Engineer: The target is an anti-sigma factor antagonist from unclassified Acidobacteriota.

Target sequence: MSLDIKSREERGVTVVVPRGRLTLDYGSRLHDEVKRVVEGGARRVLIDLSAVDYVDSHGLGQMVACQTTLRRHEGQLRFAGLNEKVHRLMEMTSIPRILQFDSDLPTGLSKLAGTA

Starting nanobody, numbered sequentially along the chain: QVQLQESGGGLEQPGGSLRLSCATSGVTGTIFLMGWYRQAPGKQRELVATFLGEGTAYYADFVEGRFTISRDNAKNTVYLQMNGLRPEDTAVYYCHAIEEPPETGELYQYWGQGTQVTVSS

Predicted complex (target, then binder):
Amino acid sequence: MSLDIKSREERGVTVVVPRGRLTLDYGSRLHDEVKRVVEGGARRVLIDLSAVDYVDSHGLGQMVACQTTLRRHEGQLRFAGLNEKVHRLMEMTSIPRILQFDSDLPTGLSKLAGTA
Amino acid sequence: QVQLQESGGGLEQPGGSLRLSCATSGVTGTIFLMGWYRQAPGKQRELVATFLGEGTAYYADFVEGRFTISRDNAKNTVYLQMNGLRPEDTAVYYCHAIEEPPETGELYQYWGQGTQVTVSS
């Protein structure tokens, strides 16, 4: 299996860590995990992309769906560990406010934990 | 080579409606994003609405539920239904797409030529 997703709590933030490939082949696993933690009460979520090595259009759609889920619950979502392809996609589109990215996990975590 | 052709712009009264169309041709790979931007004179181009990935629609906050993006895959066409038009919506509206051709890590950005939407004040 080339997609594994684990979640943990750190400083009041739920950190979701997908590993592998975010593609059509793995369905909506990322969005499903985010829904699960939000149903469990999470309102500050950080998705660490540092172990994601490929994203197709379906994977991008899941990332946006995660944003929508958090907005509906008046929560916050940030992404950290931006891979090169997703970074180029965001630069090309000039849509920096659709998804909020940080250069690394510590930066994203501090921003979310600091908003108490 | 992806080509985008917009149509449907024009002059409207405040509160009126327009439907923009964007015909797509030349796609050889996967479309990552497809949607609409606008640019008013002297302003930066800004996102209006886009499909992100396979079916999630995203709308800029200023849309405020007035516009709906849709598509007809059989006709390779994306639409923007614009209702409740305001003078502030006056701009050139551009169809936009990002394609990943097969077996590459490269992403290519494409724009249409634009269609003028004018809402009288």

Analyst: Every structure and outcome here is computed, and none has been confirmed by experiment.

Engineer: What does p.Tyr58Ser do in the binder's CDR2?

Analyst: It ranks worse than the starting design, which remains our template. Tyr58 rests against target Ile98, whereas serine yields no reliable pose. The small polar side chain probably cannot cover that hydrophobic residue.

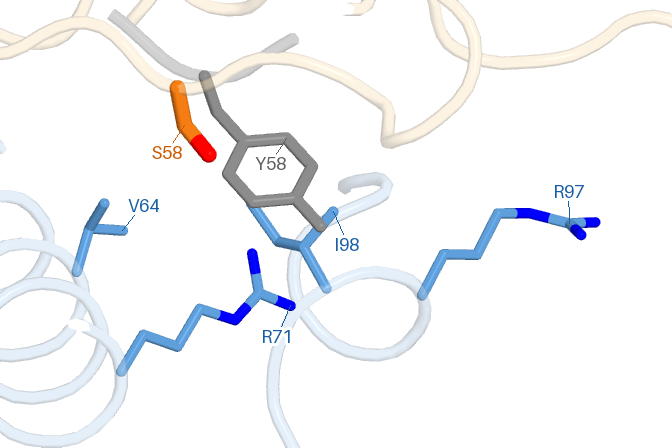
Binder p.Tyr58Ser near target Val64 and Ile98, with the old side chain gray, the new one orange and target residues blue. Dashes in these pictures mark polar contacts in a single prediction; a bond that most other predictions lack is treated as absent in the text.

Engineer: And p.Leu52Phe + p.Ala57Thr, also in CDR2?

Analyst: This variant ranks better and becomes the template. Leu52 contacts target Val64, while phenylalanine also covers Leu60 and Gly61. The binder's framework Tyr37 moves its hydrogen bond from target Thr93 to Ser94. Binder position 57 makes no stable contact either way, so the broader ring is the likelier cause, though the pair is not separated.

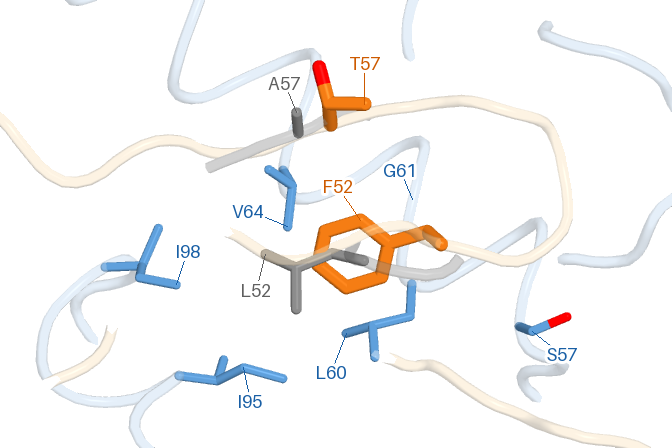
Binder p.Leu52Phe + p.Ala57Thr with target Leu60, Gly61 and Val64.

Engineer: How about p.Phe32Pro + p.Gln109Tyr, in CDR1 and CDR3?

Analyst: Predicted binding is greatly reduced. In the template, Phe32 spans target Asp56, Ser57, Leu60, Lys85 and Leu89, and Gln109 meets target Met92. The variant has no dependable pose, and either replacement could be responsible.

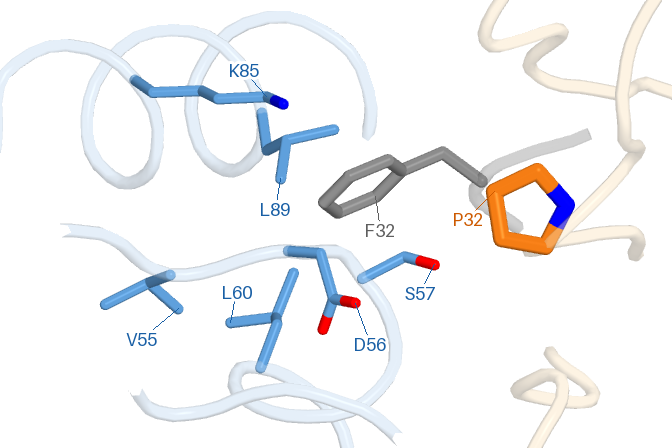
Binder p.Phe32Pro with target Asp56, Ser57, Leu60 and Leu89.

Engineer: What about p.Gln109Phe alone?

Analyst: It ranks far worse. Glutamine's contact with target Met92 gives way to an uncertain pose. Aromatic rings often pair well with methionine, but this position may favor something slimmer or more polar.

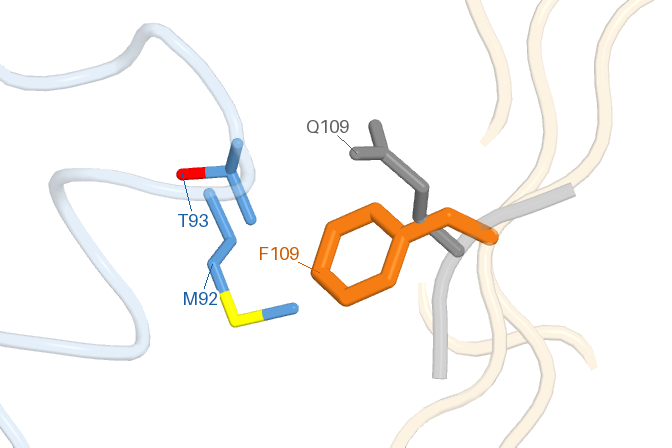
Binder p.Gln109Phe with target Met92 and Thr93.

Engineer: How does p.Phe32Ile + p.Tyr58Leu fare?

Analyst: It underperforms in silico. Ile32 keeps only target Ser57 from the ring's broad footprint. Leu58 holds target Ile98 and adds Val64, but binder Tyr37 loses its bond to target Ser94. Staying hydrophobic is apparently not enough for at least one position.

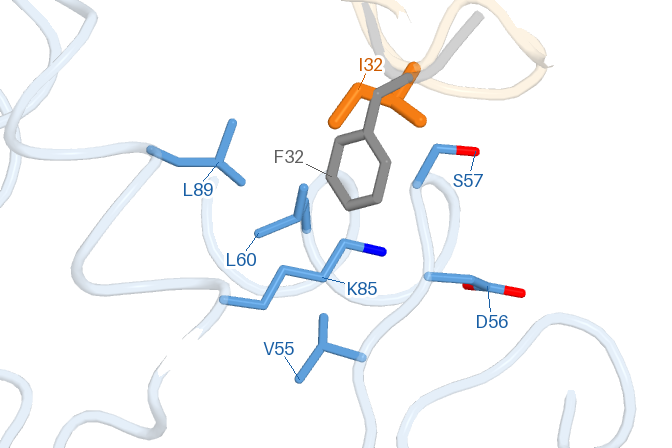
Binder p.Phe32Ile with target Ser57, Leu60 and Leu89.

Engineer: And p.Tyr58Arg?

Analyst: That ranks worse. Arginine retains tyrosine's contact with target Ile98 and reaches Val64, but brings positive charge close to target Arg71. Repulsion may contribute, as may the renewed loss of binder Tyr37's bond to target Ser94.

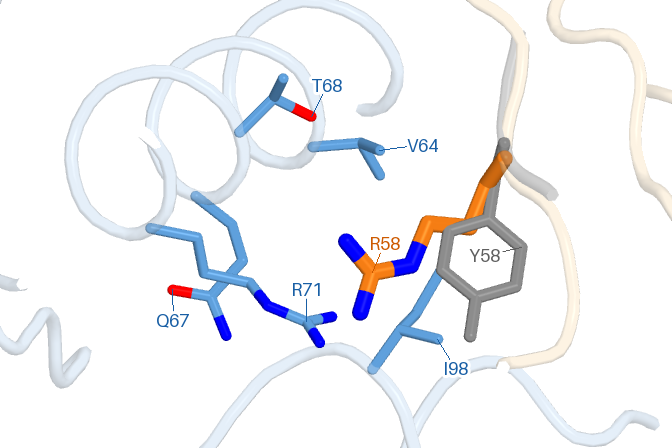
Binder p.Tyr58Arg with target Val64, Arg71 and Ile98.

Engineer: What happens with p.Leu33Glu in CDR1?

Analyst: Predicted binding is greatly improved, making this the new template. Leucine only grazes target Leu60 and Thr93, whereas glutamate hydrogen-bonds to both the side chain and backbone of target Ser94. Binder Tyr37 gains a bond to target Arg97, and binder Phe52 reaches target Ile95. A carboxylate accepts hydrogen bonds that leucine cannot, which seemingly outweighs losing the salt bridge from binder Glu100 to target Lys85.

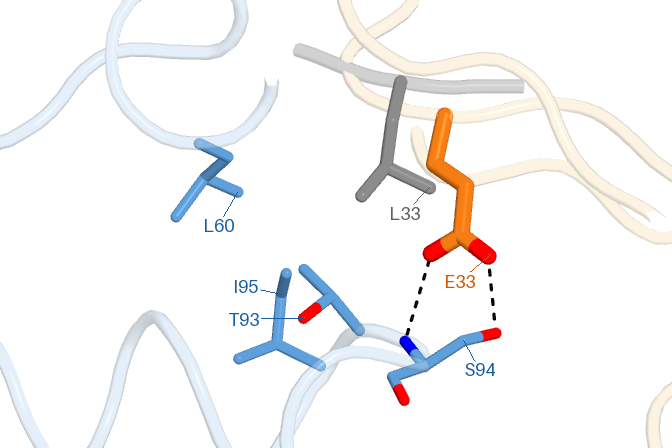
Binder p.Leu33Glu with target Thr93, Ser94 and Ile95.

Engineer: What of p.Thr30Ser + p.Glu33Leu + p.Gly53Asp, across CDR1 and CDR2?

Analyst: The variant ranks far worse. Leu33 gives up the bonds to target Ser94, and binder Tyr37 loses target Ser94 and Arg97, although the salt bridge to target Lys85 returns. Binder positions 30 and 53 have marginal contacts at most, so removing glutamate probably matters most.

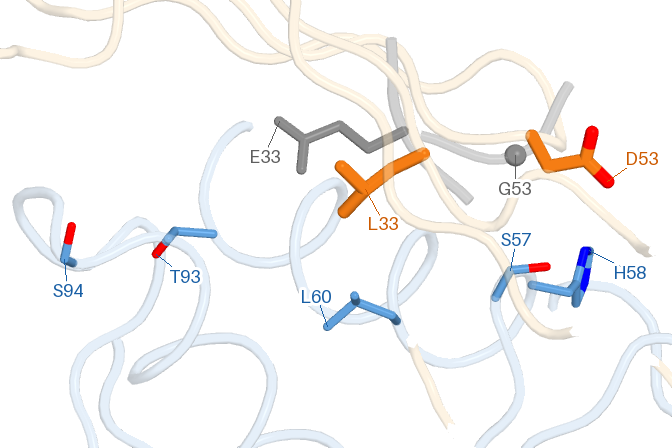
Binder p.Glu33Leu + p.Gly53Asp with target Ser57, Leu60 and Ser94.

Engineer: And p.Glu33Phe + p.Phe52Leu?

Analyst: It underperforms by a wide margin. Phe33 contacts target Leu60, Leu89, Thr93 and Ile95 but cannot replace the bonds to Ser94. Leu52 retains only target Val64, giving up Leu60, Ile95 and Ile98, and the binder shifts. The new hydrophobic contacts apparently do not compensate.

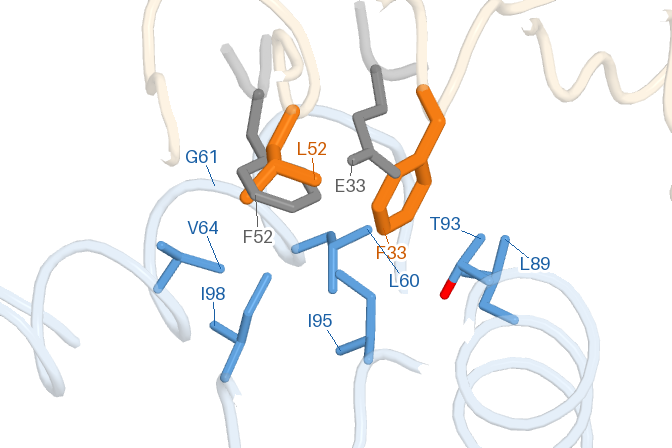
Binder p.Glu33Phe + p.Phe52Leu with target Leu60, Val64 and Ile95.

Engineer: Where does p.Phe32Leu + p.Gly53Asn + p.Thr56Gln land?

Analyst: It ranks worse. Leu32 keeps target Ser57 and Leu60 but drops Asp56 and Leu89. Asn53 adds a bond to the target's Ser57 backbone, and Gln56 trades target Gly61 for Thr68. The salt bridge from binder Asp61 to target Arg71 also disappears, so no single cause stands out.

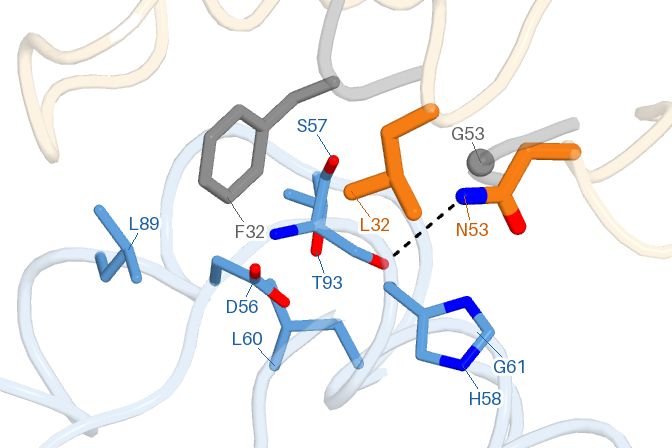
Binder p.Phe32Leu + p.Gly53Asn with target Asp56, Ser57 and Leu89.

Engineer: How about p.Phe52Leu + p.Tyr58Asn?

Analyst: Predicted binding falls sharply. Leu52 merely skims the surface that phenylalanine covers, although Asn58 still meets target Ile98. The pose moves, and binder Tyr37 loses target Ser94 and Arg97. The two rings may help seat the binder.

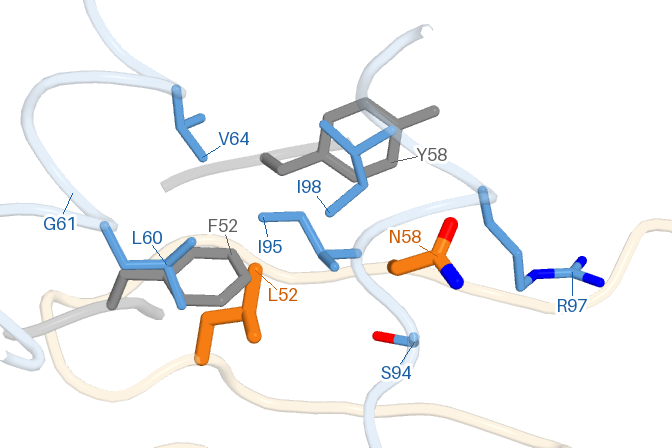
Binder p.Phe52Leu + p.Tyr58Asn with target Val64, Ser94 and Ile98.

Engineer: And p.Glu33Leu + p.Phe52Leu + p.Pro102Arg, which extends into CDR3?

Analyst: This ranks far worse. Leu33 touches target Leu60 instead of bonding to Ser94, Leu52 lets go of target Ile95 and Ile98, and the pose changes. Binder position 102 has no lasting contact with either side chain.

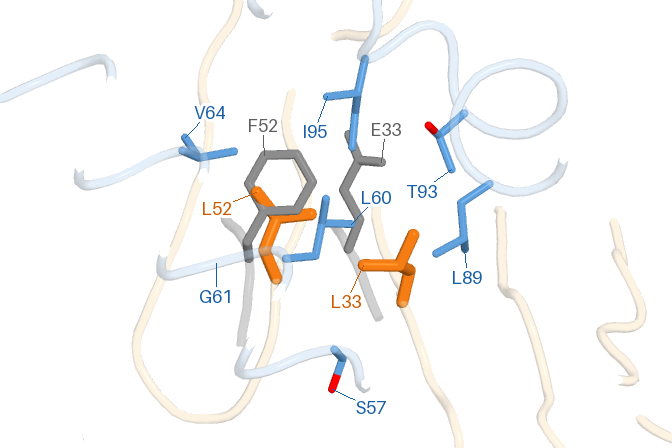
Binder p.Glu33Leu + p.Phe52Leu with target Leu60, Val64 and Ile95.

Engineer: What does p.Gly53Asp + p.Leu107Ile + p.Tyr108Ala do, in CDR2 and CDR3?

Analyst: It underperforms heavily in silico. Ile107 preserves leucine's contacts with target Leu89 and Met92, while Asp53 and Ala108 lose only faint ones. Yet the binder repositions, and its Phe32 leaves target Asp56 and Leu89. Altered loop shape is possible, but the local contacts do not explain the drop.

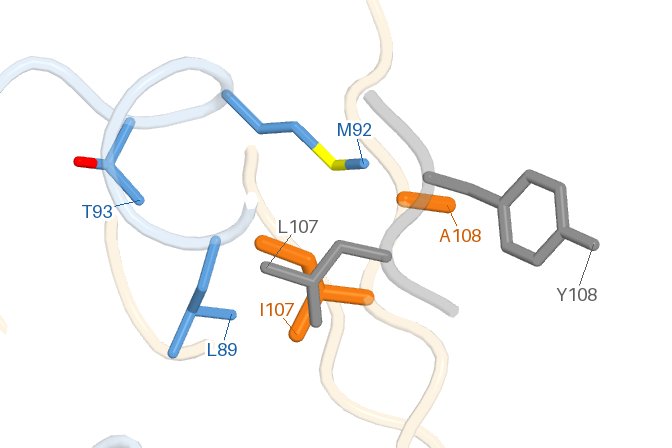
Binder p.Leu107Ile + p.Tyr108Ala with target Leu89 and Met92.

Engineer: And p.Pro102Arg by itself?

Analyst: Predicted binding is essentially unchanged, and the template stays. Neither side chain engages the target. This suggests that the two leucines account for the earlier loss in the variant containing Arg102.

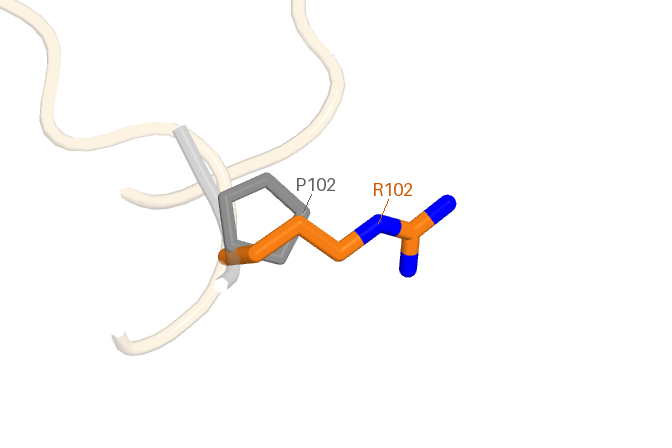
Binder p.Pro102Arg, with no target residue near enough to draw.

Engineer: How does p.Phe32Val + p.Phe52Tyr compare?

Analyst: It ranks far worse. Val32 retains only target Ser57. Tyr52 keeps target Val64, Ile95 and Ile98 and bonds to Ser94, while binder Tyr37 loses its bonds to target Ser94 and Arg97. The added hydroxyl may compete with Tyr37, but its effect cannot be separated from the smaller Val32.

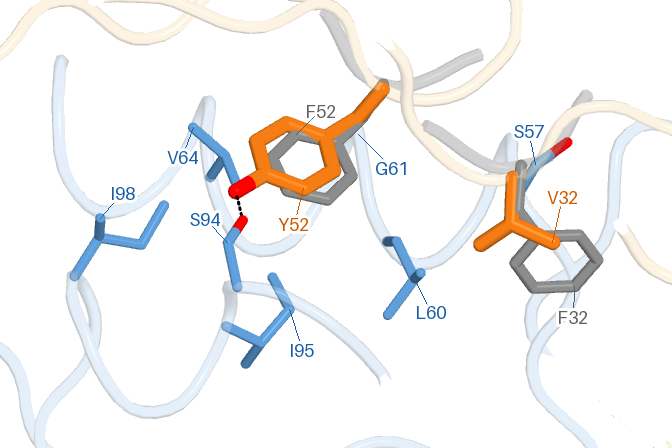
Binder p.Phe32Val + p.Phe52Tyr with target Ser57, Ser94 and Ile95.

Engineer: And p.Phe32Val + p.Phe52His + p.Gly53Thr?

Analyst: Predicted binding is much reduced. Val32 again reaches just target Ser57, and Thr53 makes no stable contact. His52 bonds to target Ser94 and keeps Ile98, but abandons Leu60, Val64 and Ile95. Shrinking both binder side chains probably leaves too much hydrophobic surface uncovered.

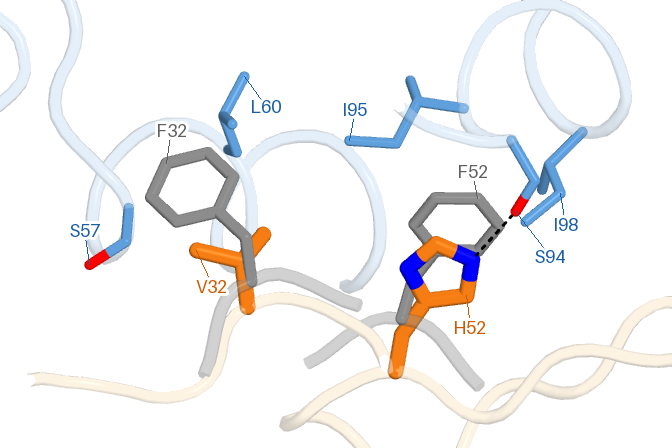
Binder p.Phe32Val + p.Phe52His with target Leu60, Ser94 and Ile98, the old binder overlaid on the new pose.

Engineer: What about p.Leu107Tyr + p.Gln109Phe in CDR3?

Analyst: The pair ranks far worse. Tyr107 contacts target Leu89 and Met92 as leucine does, and Phe109 lies against Met92, which glutamine only brushes. These contacts offer no explanation, though Phe109 also fares badly alone on an earlier template.

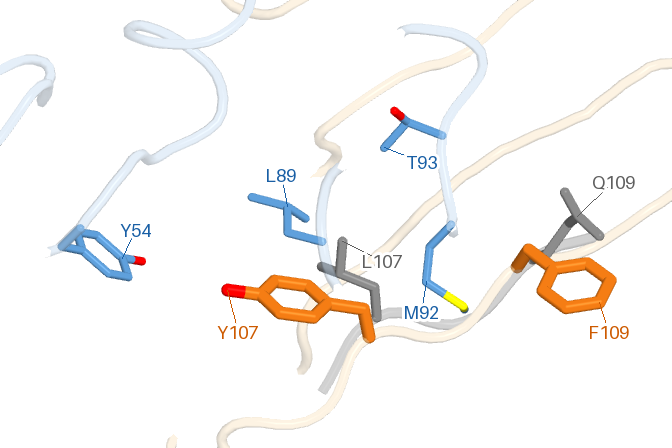
Binder p.Leu107Tyr + p.Gln109Phe with target Leu89 and Met92.

Engineer: And p.Glu54Asn + p.Thr56Val + p.Ile98Ala, in CDR2 and CDR3?

Analyst: This outperforms the template in silico and replaces it. Glu54 has no stable contact, whereas the shorter, neutral Asn54 settles against target His58 and Gly61. Val56 keeps target Gly61 and Val64 but drops Ala65. Ala98 largely withdraws from target Met92 and Thr93, while binder Gln109 and Glu33 respectively close in on them. The overall fit may be snugger, but no single replacement can be credited.

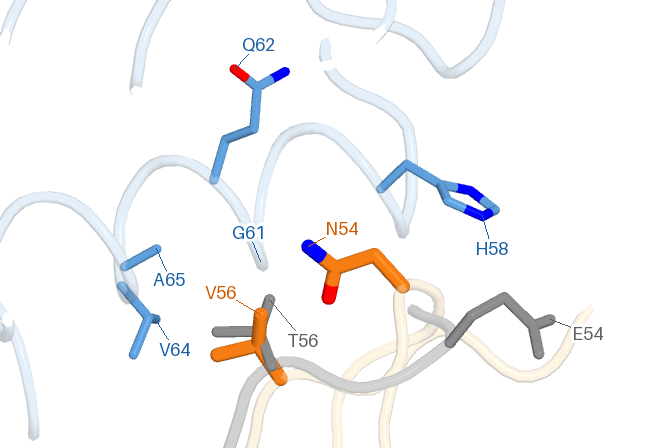
Binder p.Glu54Asn + p.Thr56Val with target His58, Gly61 and Val64.

Engineer: What does p.Phe52Asn do?

Analyst: It ranks far worse. Phenylalanine covers target Gly61, Val64, Ile95 and Ile98, whereas asparagine hardly reaches Leu60 and Gly61. Binder Tyr37 also loses its bond to target Ser94. This isolated replacement supports the inference that the patch needs a large nonpolar side chain.

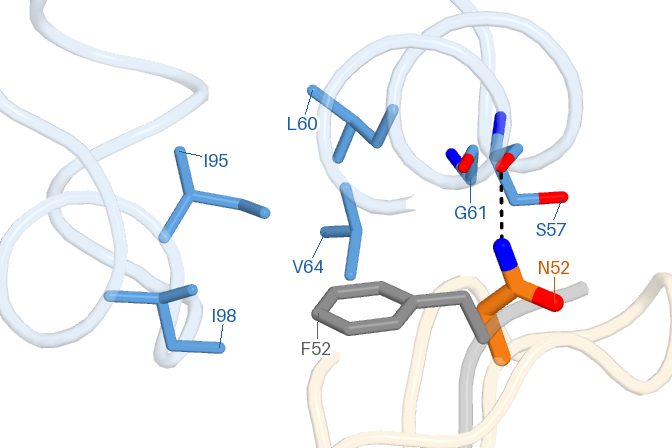
Binder p.Phe52Asn with target Gly61, Val64, Ile95 and Ile98.

Engineer: Which design comes out best overall?

Analyst: The template carrying p.Leu33Glu + p.Leu52Phe + p.Glu54Asn + p.Thr56Val + p.Ala57Thr + p.Ile98Ala. It ranks far better than the start and has a confidently predicted interface.

Its sequence: QVQLQESGGGLEQPGGSLRLSCATSGVTGTIFEMGWYRQAPGKQRELVATFFGNGVTYYADFVEGRFTISRDNAKNTVYLQMNGLRPEDTAVYYCHAAEEPPETGELYQYWGQGTQVTVSS

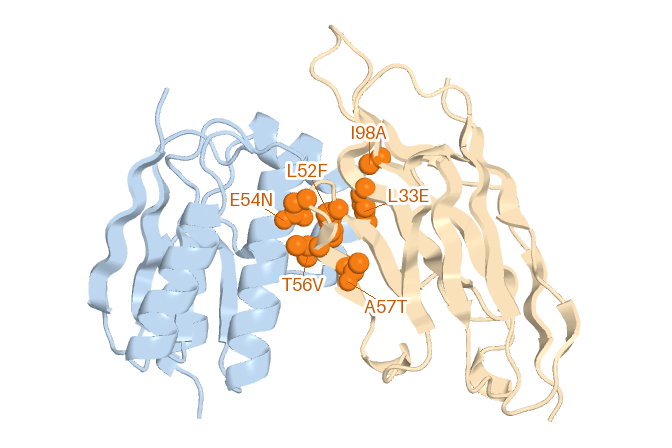
The whole final complex, with the target pale blue, the binder pale orange and side chains differing from the start as orange spheres.

Engineer: So what does this target want from a binder?

Analyst: The predictions favor a hydrogen-bond anchor flanked by aromatic rings. Binder Glu33 and Tyr37 supply the anchor at target Ser94. Binder Phe52 covers the helical patch of target Gly61, Val64, Ile95 and Ile98, with binder Tyr58 also on Ile98. Binder Phe32 spans target Asp56, Ser57, Leu60 and Leu89, although it is only ever replaced in combination.

Around that core, the predictions favor compact, neutral side chains at binder 54 and 56 together with alanine at 98, and retaining Leu107 and Gln109 against target Met92. In the framework, binder Leu47 lies against target Ser94, Arg97 and Ile98, and binder Asp61 pairs with target Arg71.

They disfavor hydrophobic residues at binder 33, smaller or polar ones at 32 and 52, aromatics at 109, and giving up Tyr58, including for a positive charge near target Arg71. Added contacts do not reliably improve predicted binding, especially when the binder's bonds to target Ser94 are lost.